Fitting an Antibody to a Histidine Phosphotransferase

How does an antibody cover a surface where greasy side chains lie among acids and bases? Burying hydrocarbon is generally favorable, but a polar group stripped of its water needs a new partner. That is the problem posed by a largely helical site on a histidine phosphotransferase from Sphingobacteriaceae.

The target sequence is: MREKDVTIDLSYLQDLASDNKDFMVEMIDVFLLQTPNYLAVLEEGVVSKNFKTIADASHKIKPTLTFMGVASAKETITEMESWARKEENYEGILNDFNSLKEVFKTIYVKLEEKKSEFLAND

The starting antibody Fv is: VH: QVQLVQSGAEVKKPGASVKVSCKASGYTFTGYNMHWVRQAPGQGLEWIGNINPKPGRTYYNQKFKNRVTMTRDTSTSTAYMELSRLRSEDTAVYYCARKVFLQRRLVLILDIWGQGTTLTVSS VL: DIQMTQSPSSLSASVGDRVTITCKASSSIEELLNQLLNWYQQKPGKAPKLLIYAASFLQSGVPSRFSGSGSGTDFTLTISPVQAEDFATYYCQQTYDAPLTFGAGTKLELK

Backbone model:
């Protein structure tokens, strides 16, 4: 998975919000505030090779990726959770995590842009 | 008032296809996703997928993604589910259900259900 | 996929009894402190009817003898006191992650 292949499709969030732009902005803000914290916990798990921590952190990130419509990141995090629950393939988990860190940088930028678009169109 | 009325029972042979309809009334059809859920005899409920009727966007349970097609006709407020290459294990009651997303609780609910369409697949 | 395990599969009760049905998710279904779990009632030949959403909130028109509790992976539906119209099958459902999954059901029968 590469940074330039990241797509954000807010159609799912828009469906959930029923055209409530304030709710959409709020959900984007929650993602931008909480996701770095979840990634820090995930990183700690990866560095310490703690499969339970990796699995639990991956599980917590997963629904918010659905809301933000980032299918490739959701696939990656789901794969990481699955391997961690089975306590296998640490090398794959590490590779996925390193890729995911870079992908999230792009996700944050794109979500800030989308939030600005919603606020400007008032 | 708000209701979902489904097409009648179907009897099909293995390998055939079935198309079930679900006509909505009493609410703005394009404002709510329509879900499809089935129930085999004596068994529990199984989620098949859903459609956002405004753009026609679909989300399928991967178990069915190569055999199910969900469509809609916004001019008649009707959702459709087509299941192809039928097998005997597809024998079930098929329900449509309106989704509501409860923003304060981040939960989706299926608040209004159709009466069900019985599909029997037998040779 | 998140599996939902209900217990018991069936039980018998008399009118006036207190009944407890459990539902266990294979992994946490909590998001932002909300429990993404619903309970449905289904009578023979009828479509399911929503009773409880987000683990503990009653749907409009549902009698207060129904209550729900739980968090994370462990959830409970309680009916107290059981009435004649409550003999039905009850399903839990998670809406945390696709595919949306239901428990196998708990049939409540008249003793």
């Amino acid at each position: 998975m590469r940074e330039k292949d990241v797509t954000i499709d807010l159609s799912y969030l828009q469906d959930l919000a029923s055209d409530n732009k304030d709710f959409m902005v709020e959900m984007i803000d929650v993602f931008l505030l909480q996701t770095p914290n979840y990634l820090a916990v995930l990183e700690e798990g990866v560095v310490s090779k703690n499969f339970k921590t990796i699995a639990d952190a991956s599980h917590k990130i997963k629904p918010t990726l659905t809301f933000m419509g980032v299918a490739s990141a959701k696939e990656t995090i789901t794969e990481m959770e699955s391997w961690a629950r089975k306590e296998e393939n640490y090398e794959g988990i590490l590779n996925d995590f390193n890729s995911l860190k870079e992908v999230f940088k792009t996700i944050y930028v794109k979500l800030e842009e989308k939030k600005s678009e919603f606020l400007a169109n008032d | 008032q708000v209701q979902l009325v489904q097409s009648g029972a179907e009897v099909k042979k293995p390998g055939a296809s079935v198309k079930v309809s679900c006509k909505a009334s009493g609410y703005t059809f394009t404002g709510y996703n329509m879900h499809w859920v089935r129930q085999a005899p004596g068994q529990g409920l199984e989620w098949i997928g859903n459609i956002n009727p405004k753009p026609g966007r679909t989300y399928y349970n991967q178990k069915f993604k190569n055999r199910v097609t969900m469509t809609r006709d916004t001019s008649t407020s009707t959702a459709y589910m087509e299941l192809s290459r039928l097998r005997s294990e597809d024998t079930a009651v098929y329900y449509c259900a309106r989704k509501v997303f409860l923003q304060r609780r981040l939960v989706l609910i299926l608040d209004i259900w159709g009466q069900g369409t019985t599909l029997t697949v037998s040779s | 996929d998140i599996q939902m395990t209900q217990s018991p599969s069936s039980l018998s009760a008399s009118v006036g009894d207190r009944v407890t049905i459990t539902c266990k998710a294979s992994s946490s279904i909590e998001e932002l402190l909300n429990q993404l779990l619903n309970w449905y009632q289904q009578k023979p030949g009828k479509a399911p009817k929503l009773l409880i959403y987000a683990a503990s909130f009653l749907q409009s028109g549902v009698p207060s003898r129904f209550s729900g509790s739980g968090s994370g992976t462990d959830f409970t539906l309680t009916i107290s006191p059981v009435q004649a119209e409550d003999f039905a099958t009850y399903y839990c459902q998670q809406t945390y992650d696709a595919p949306l999954t239901f428990g196998a059901g708990t049939k409540l029968e008249l003793k």

Every structure and change in binding described here is computed, and none is measured at the bench. Numbering runs sequentially along each chain. Antibody residues are marked heavy or light, and unmarked residues belong to the target. Each candidate is built on and compared with the incumbent, the best design so far.

Problem: Is the predicted effect of heavy N33Y on affinity positive, negative, or null?

Solution: Negative. Heavy Asn33, in CDR-H1, only grazes Asp15. With tyrosine there, the antibody cannot be placed reliably, so the contacts offer no explanation. The starting design remains the incumbent.

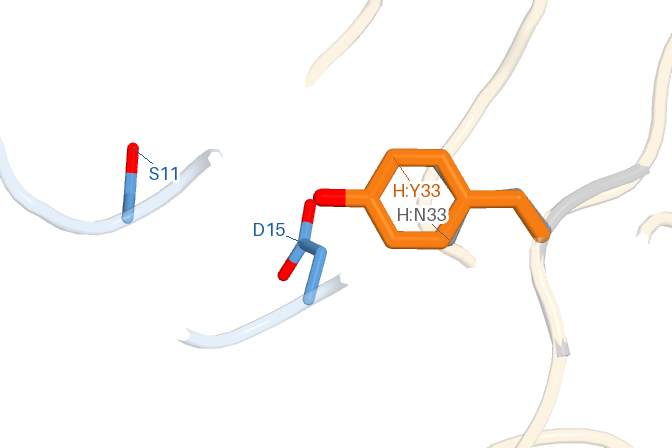
Heavy N33Y is laid onto the earlier pose near Ser11 and Asp15, with the old side chain gray, the new one orange and target residues blue. These views use one predicted model apiece and draw its polar contacts as dashes; some don't hold up in repeat predictions, and the text doesn't count them.

Problem: Is the light S27Q/Y96F candidate expected to enhance binding?

Solution: No, it is expected to reduce binding and is set aside. Light Ser27 in CDR-L1 rests against His59, while light Tyr96 in CDR-L3 lies on His59 and Pro63 and hydrogen-bonds to the His59 backbone. The candidate's pose is uncertain, and neither substitution can be blamed alone.

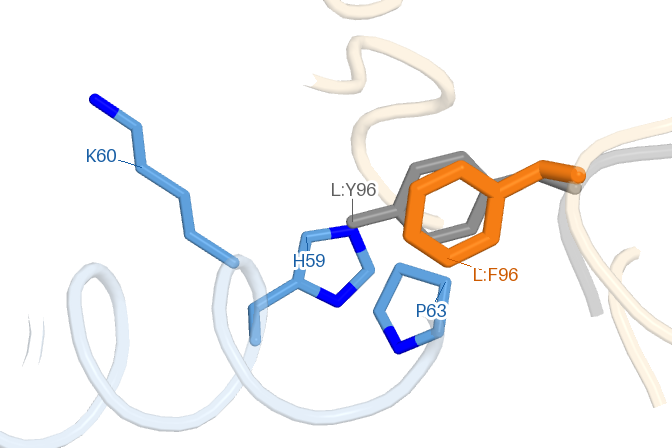
Light Y96F is shown with His59, Lys60 and Pro63.

Problem: Is light S27E/E31S predicted to make the antibody stickier?

Solution: Yes, likely far stickier, and it becomes the incumbent. Light Glu27 keeps the His59 contact. Light Glu31 lies against Pro63, whereas its serine replacement only brushes Lys60 and Pro63.

The pose shifts. Heavy Gly31 bonds through its backbone to Ser18, heavy Phe101 reaches Met27, and heavy Gln103 trades the Ala17 backbone for Glu26, while heavy-chain contacts with Ser11 and Tyr12 disappear. Removing a charge from beside the nonpolar proline may help, but the substitutions are not tested separately.

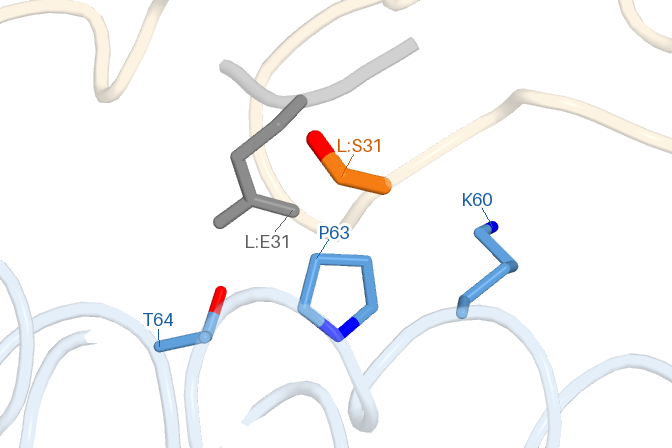
Light E31S is shown with Lys60, Pro63 and Thr64.

Problem: Would you estimate that light Y96F alone improves, impairs, or maintains binding?

Solution: It likely maintains predicted binding, and the incumbent stays. Phenylalanine gives up the hydrogen bonds to His59, and light Leu32 loses a backbone bond to Lys60, but the ring still covers His59 and Pro63. The ring seems to matter more than its hydroxyl.

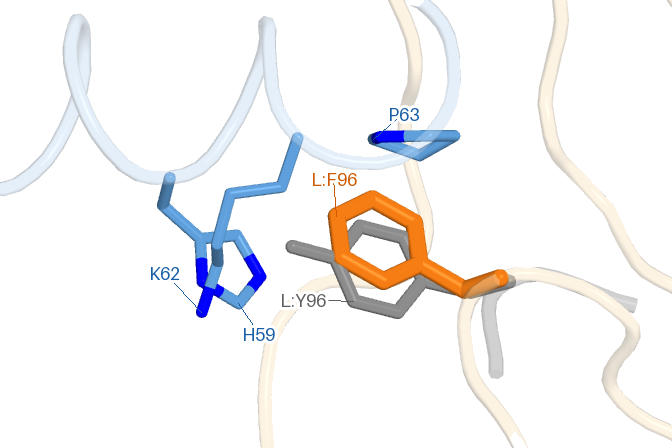
Light Y96F is shown with His59, Lys62 and Pro63.

Problem: Does heavy R57D/R104Y give better computed affinity than the incumbent has?

Solution: No, far poorer, so both arginines stay. Heavy Arg57 in CDR-H2 forms a salt bridge with Asp15, as heavy Arg104 in CDR-H3 does with Glu26. The candidate removes both positive charges and may set acid against acid. That is a plausible cost, though no dependable pose confirms it or divides the blame.

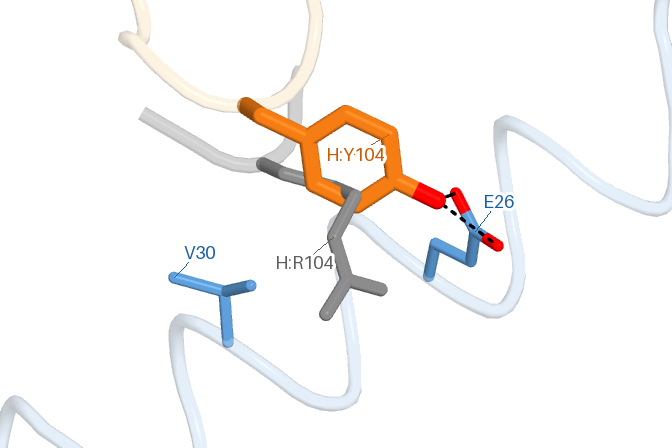
Heavy R104Y is shown with Glu26 and Val30.

Problem: Does light Y96W do anything to modelled binding at all?

Solution: Not really, it is about neutral, and tyrosine is retained. Tryptophan covers His59 and Pro63 and reaches Lys62, but forfeits the hydrogen bonds to His59. Heavy Phe101 also leaves Phe23, and light Leu32 loses its bond to Lys60. Again, another aromatic ring appears adequate.

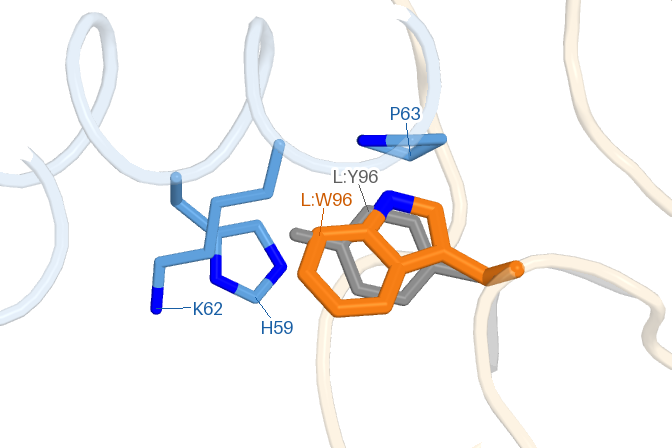
Light Y96W is shown with His59, Lys62 and Pro63.

Problem: Is the computed effect of light S31F on affinity positive, negative, or null?

Solution: Positive, and the substitution is kept. Where serine hardly reaches the target, phenylalanine settles against Met27, Pro63, Thr64 and Phe67. This mostly nonpolar patch probably rewards a large hydrophobic group.

The pose moves again. Heavy Tyr59 meets Tyr12 and bonds to Asp15, and heavy Gln103 exchanges Glu26 for the Leu16 backbone. Heavy Gly31 releases Ser18, and heavy Phe101 leaves Met27.

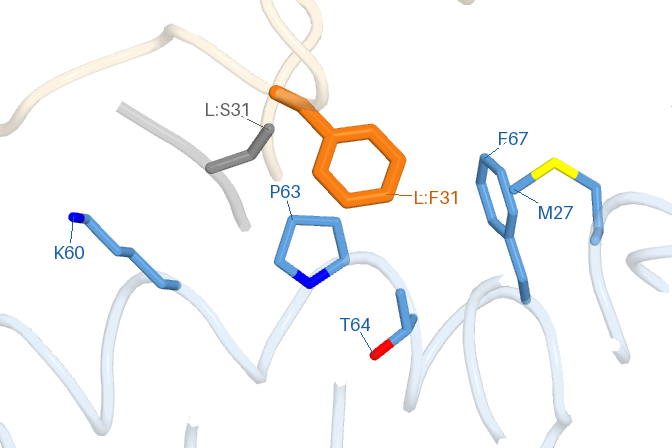
Light S31F is shown with Met27, Lys60, Pro63, Thr64 and Phe67.

Problem: Does the light E27S/F57I candidate enhance predicted binding?

Solution: Yes, it does, and both substitutions carry forward. Light Glu27 forms a salt bridge with Arg85 but also sits near the like-charged Glu81. Serine gives up attraction and repulsion together while still touching His59. Light position 57, in CDR-L2, has no consistent target contact before or after. Relief of repulsion may contribute, but the gain belongs to the pair.

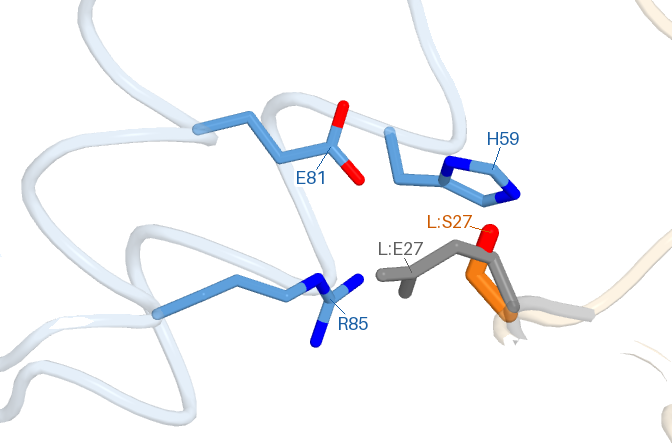
Light E27S is shown with His59, Glu81 and Arg85.

Problem: Is heavy Q103Y expected to make the antibody stickier?

Solution: No, likely far less sticky, so glutamine stays. Heavy Gln103 in CDR-H3 hydrogen-bonds to Asn20 and the backbone of Leu16 and Ala17 while leaning on Phe23. Tyrosine preserves only the Phe23 contact. An amide offers separate donor and acceptor groups, an arrangement the bulky phenol apparently cannot reproduce.

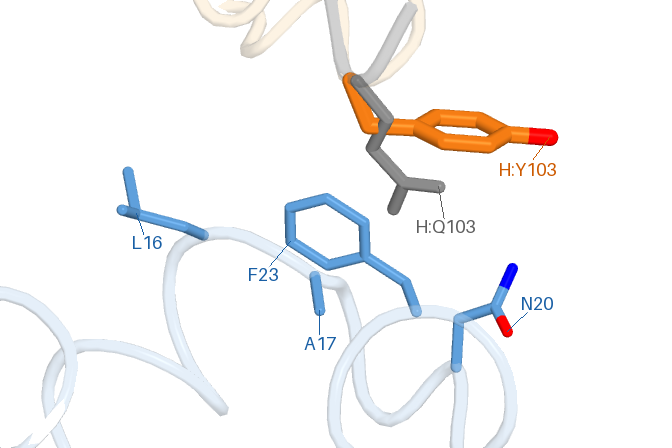
Heavy Q103Y is shown with Leu16, Ala17, Asn20 and Phe23.

Problem: Would you estimate that heavy N52V/light F31V improves, impairs, or maintains binding?

Solution: It is predicted to impair binding greatly, and the incumbent stands. Valine in place of heavy Asn52, in CDR-H2, touches Asp15 but loses the hydrogen bond. Light Val31 reaches only Pro63 of the patch that phenylalanine covers. Heavy Gln103 also loses its hydrogen bonds, although light Tyr96 gains one to His59. Either substitution could be costly.

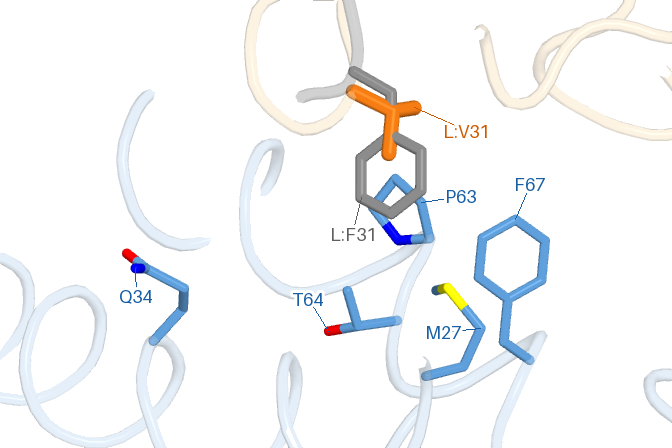
Light F31V is shown with Met27, Gln34, Pro63, Thr64 and Phe67.

Problem: Does heavy N33Y, made on the present incumbent, give better predicted affinity?

Solution: Yes, better affinity, and this candidate takes over. Asparagine scarcely meets Asp15, whereas tyrosine lies against Tyr12 and Asp15 and hydrogen-bonds to the latter. The same substitution fares worse in the starting design. Perhaps the intervening light-chain changes and shifts in pose now give the ring a place to sit.

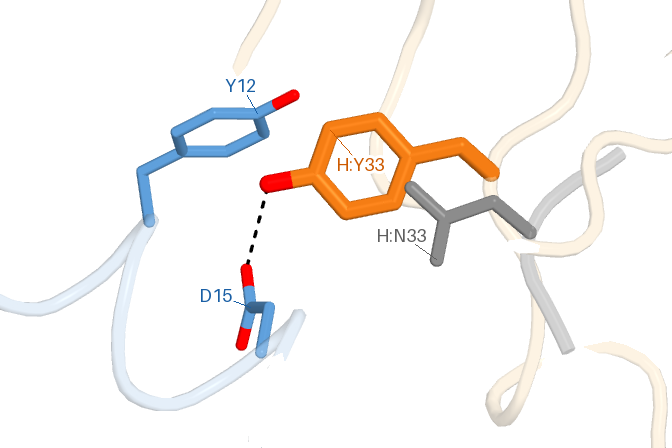
Heavy N33Y is shown with Tyr12 and Asp15.

Problem: Does heavy F101V do anything to computed binding at all?

Solution: Yes, it weakens it sharply and is discarded. Heavy Phe101 in CDR-H3 spans Leu16 and Phe23. Valine reaches only Leu16, and heavy Tyr33 slips off Tyr12. Hydrophobic character alone seems insufficient without the ring's size and shape.

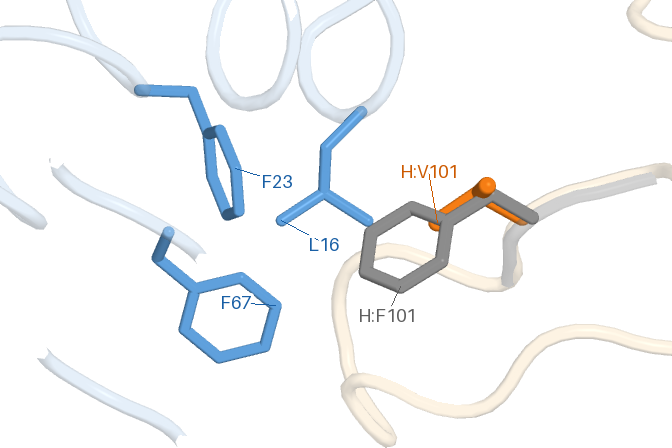
Heavy F101V is shown with Leu16, Phe23 and Phe67.

Problem: Is the modelled effect of heavy F101L/light S27D on affinity positive, negative, or null?

Solution: Strongly negative, so neither is kept. Leucine still touches Leu16 and Phe23. Light Asp27 keeps His59 and pairs with Arg85, but approaches the negative Glu81. Meanwhile, heavy Tyr33 and heavy Arg57 lose their hold on Asp15. A poorer hydrophobic fit or charge repulsion could be responsible, and this candidate cannot distinguish them.

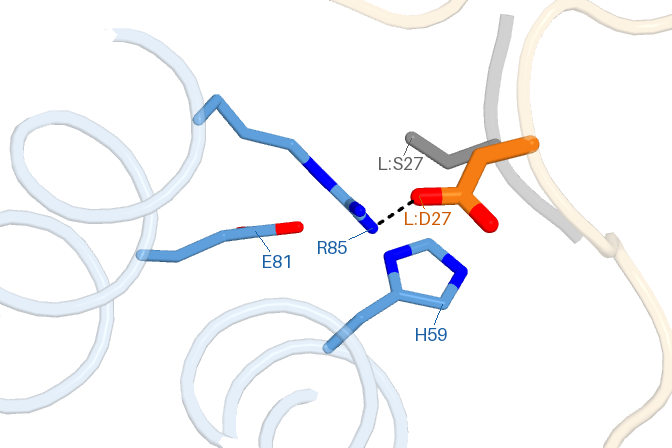
Light S27D is shown with His59, Glu81 and Arg85.

Problem: Is the heavy Y33K/F101K candidate predicted to enhance binding?

Solution: No, it greatly reduces predicted binding and is dropped. Heavy Lys33 merely skims Tyr12 and Asp15, and heavy Lys101 loses Phe23 and hardly meets Asp15, Leu16 or Ser18. Neither forms a salt bridge with Asp15, and heavy Arg57 loses its own. Flexible, charged chains seem poor replacements for these rings, despite new contacts elsewhere with Met27 and Phe67.

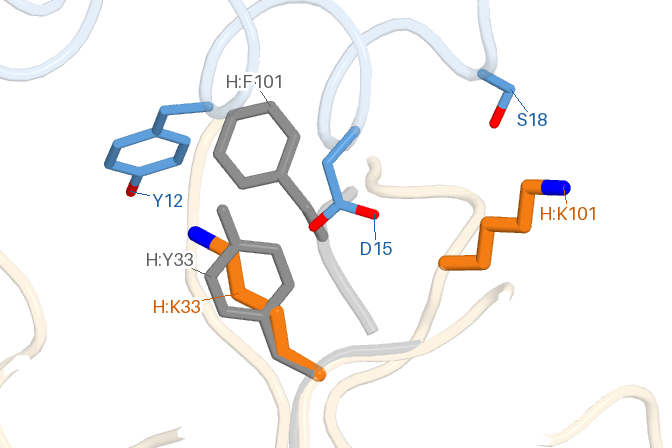
Heavy Y33K/F101K is shown near Tyr12, Asp15 and Ser18, with the old binder laid onto the new pose.

Problem: Is light Y96K predicted to make the antibody stickier?

Solution: No, likely far less sticky, and tyrosine stays. Lysine removes the ring that covers His59 and Pro63, and no trustworthy pose emerges. Since phenylalanine and tryptophan are tolerated in an earlier incumbent, a reasonable inference is that this position prefers an aromatic face.

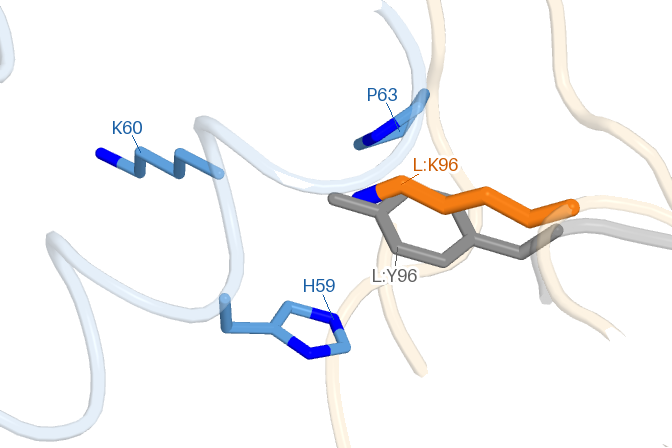
Light Y96K is laid onto the earlier pose near His59, Lys60 and Pro63.

Problem: Would you estimate that heavy Y33L/light S27Q improves, impairs, or maintains binding?

Solution: It likely impairs computed binding, leaving the incumbent in place. Leucine touches Asp15 but lacks tyrosine's hydrogen bond and its Tyr12 contact. Light Gln27 still meets His59, although light Ile2 no longer does. Gains elsewhere, including a salt bridge from heavy Lys54 to Asp19, apparently do not compensate. Each substitution's share is unknown.

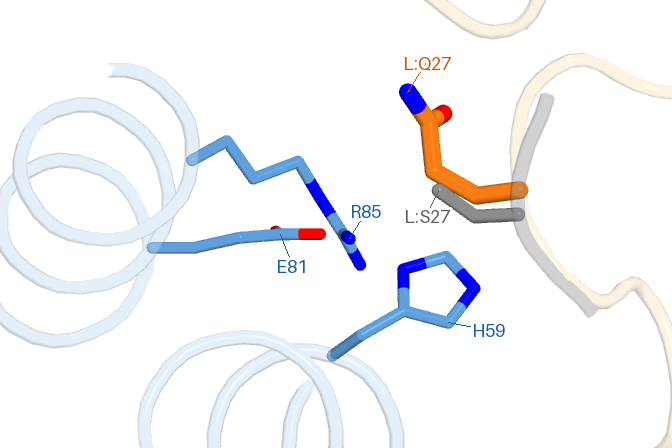
Light S27Q is shown with His59, Glu81 and Arg85.

The best design overall carries heavy N33Y and light E31F/F57I, with light position 27 back at serine. It is predicted to bind far better than the start, and its interface is modelled with confidence.

Its sequence is: VH: QVQLVQSGAEVKKPGASVKVSCKASGYTFTGYYMHWVRQAPGQGLEWIGNINPKPGRTYYNQKFKNRVTMTRDTSTSTAYMELSRLRSEDTAVYYCARKVFLQRRLVLILDIWGQGTTLTVSS VL: DIQMTQSPSSLSASVGDRVTITCKASSSIEFLLNQLLNWYQQKPGKAPKLLIYAASILQSGVPSRFSGSGSGTDFTLTISPVQAEDFATYYCQQTYDAPLTFGAGTKLELK

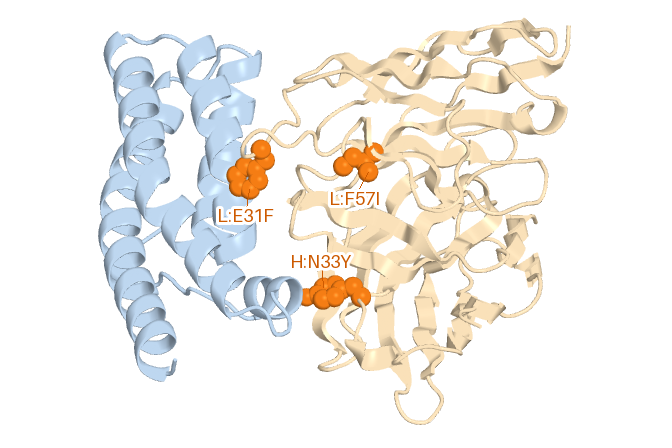
The final complex is shown with the target pale blue, the antibody pale orange and side chains that differ from the start as orange spheres.

What, then, does this target want? The predictions favor aromatic rings on its nonpolar patches: heavy Phe101 on Leu16 and Phe23, light Phe31 among Met27, Pro63, Thr64 and Phe67, and a ring at light position 96 over His59 and Pro63.

They also favor matched polar partners. Heavy Asn52 and heavy Arg57 engage Asp15, joined by heavy Tyr33 when the rest of the design accommodates it. Heavy Gln103 supplies an amide for Asn20 and the nearby backbone. Light Asp97 pairs with Lys62 and Lys74, though no candidate tests it.

The predictions discourage valine at heavy position 101, lysine in place of the interface rings, and tyrosine in place of heavy Gln103. More tentatively, because the evidence comes from paired substitutions, they favor keeping the arginines at heavy positions 57 and 104, and a small neutral residue at light position 27, where an acid that reaches Arg85 also meets Glu81.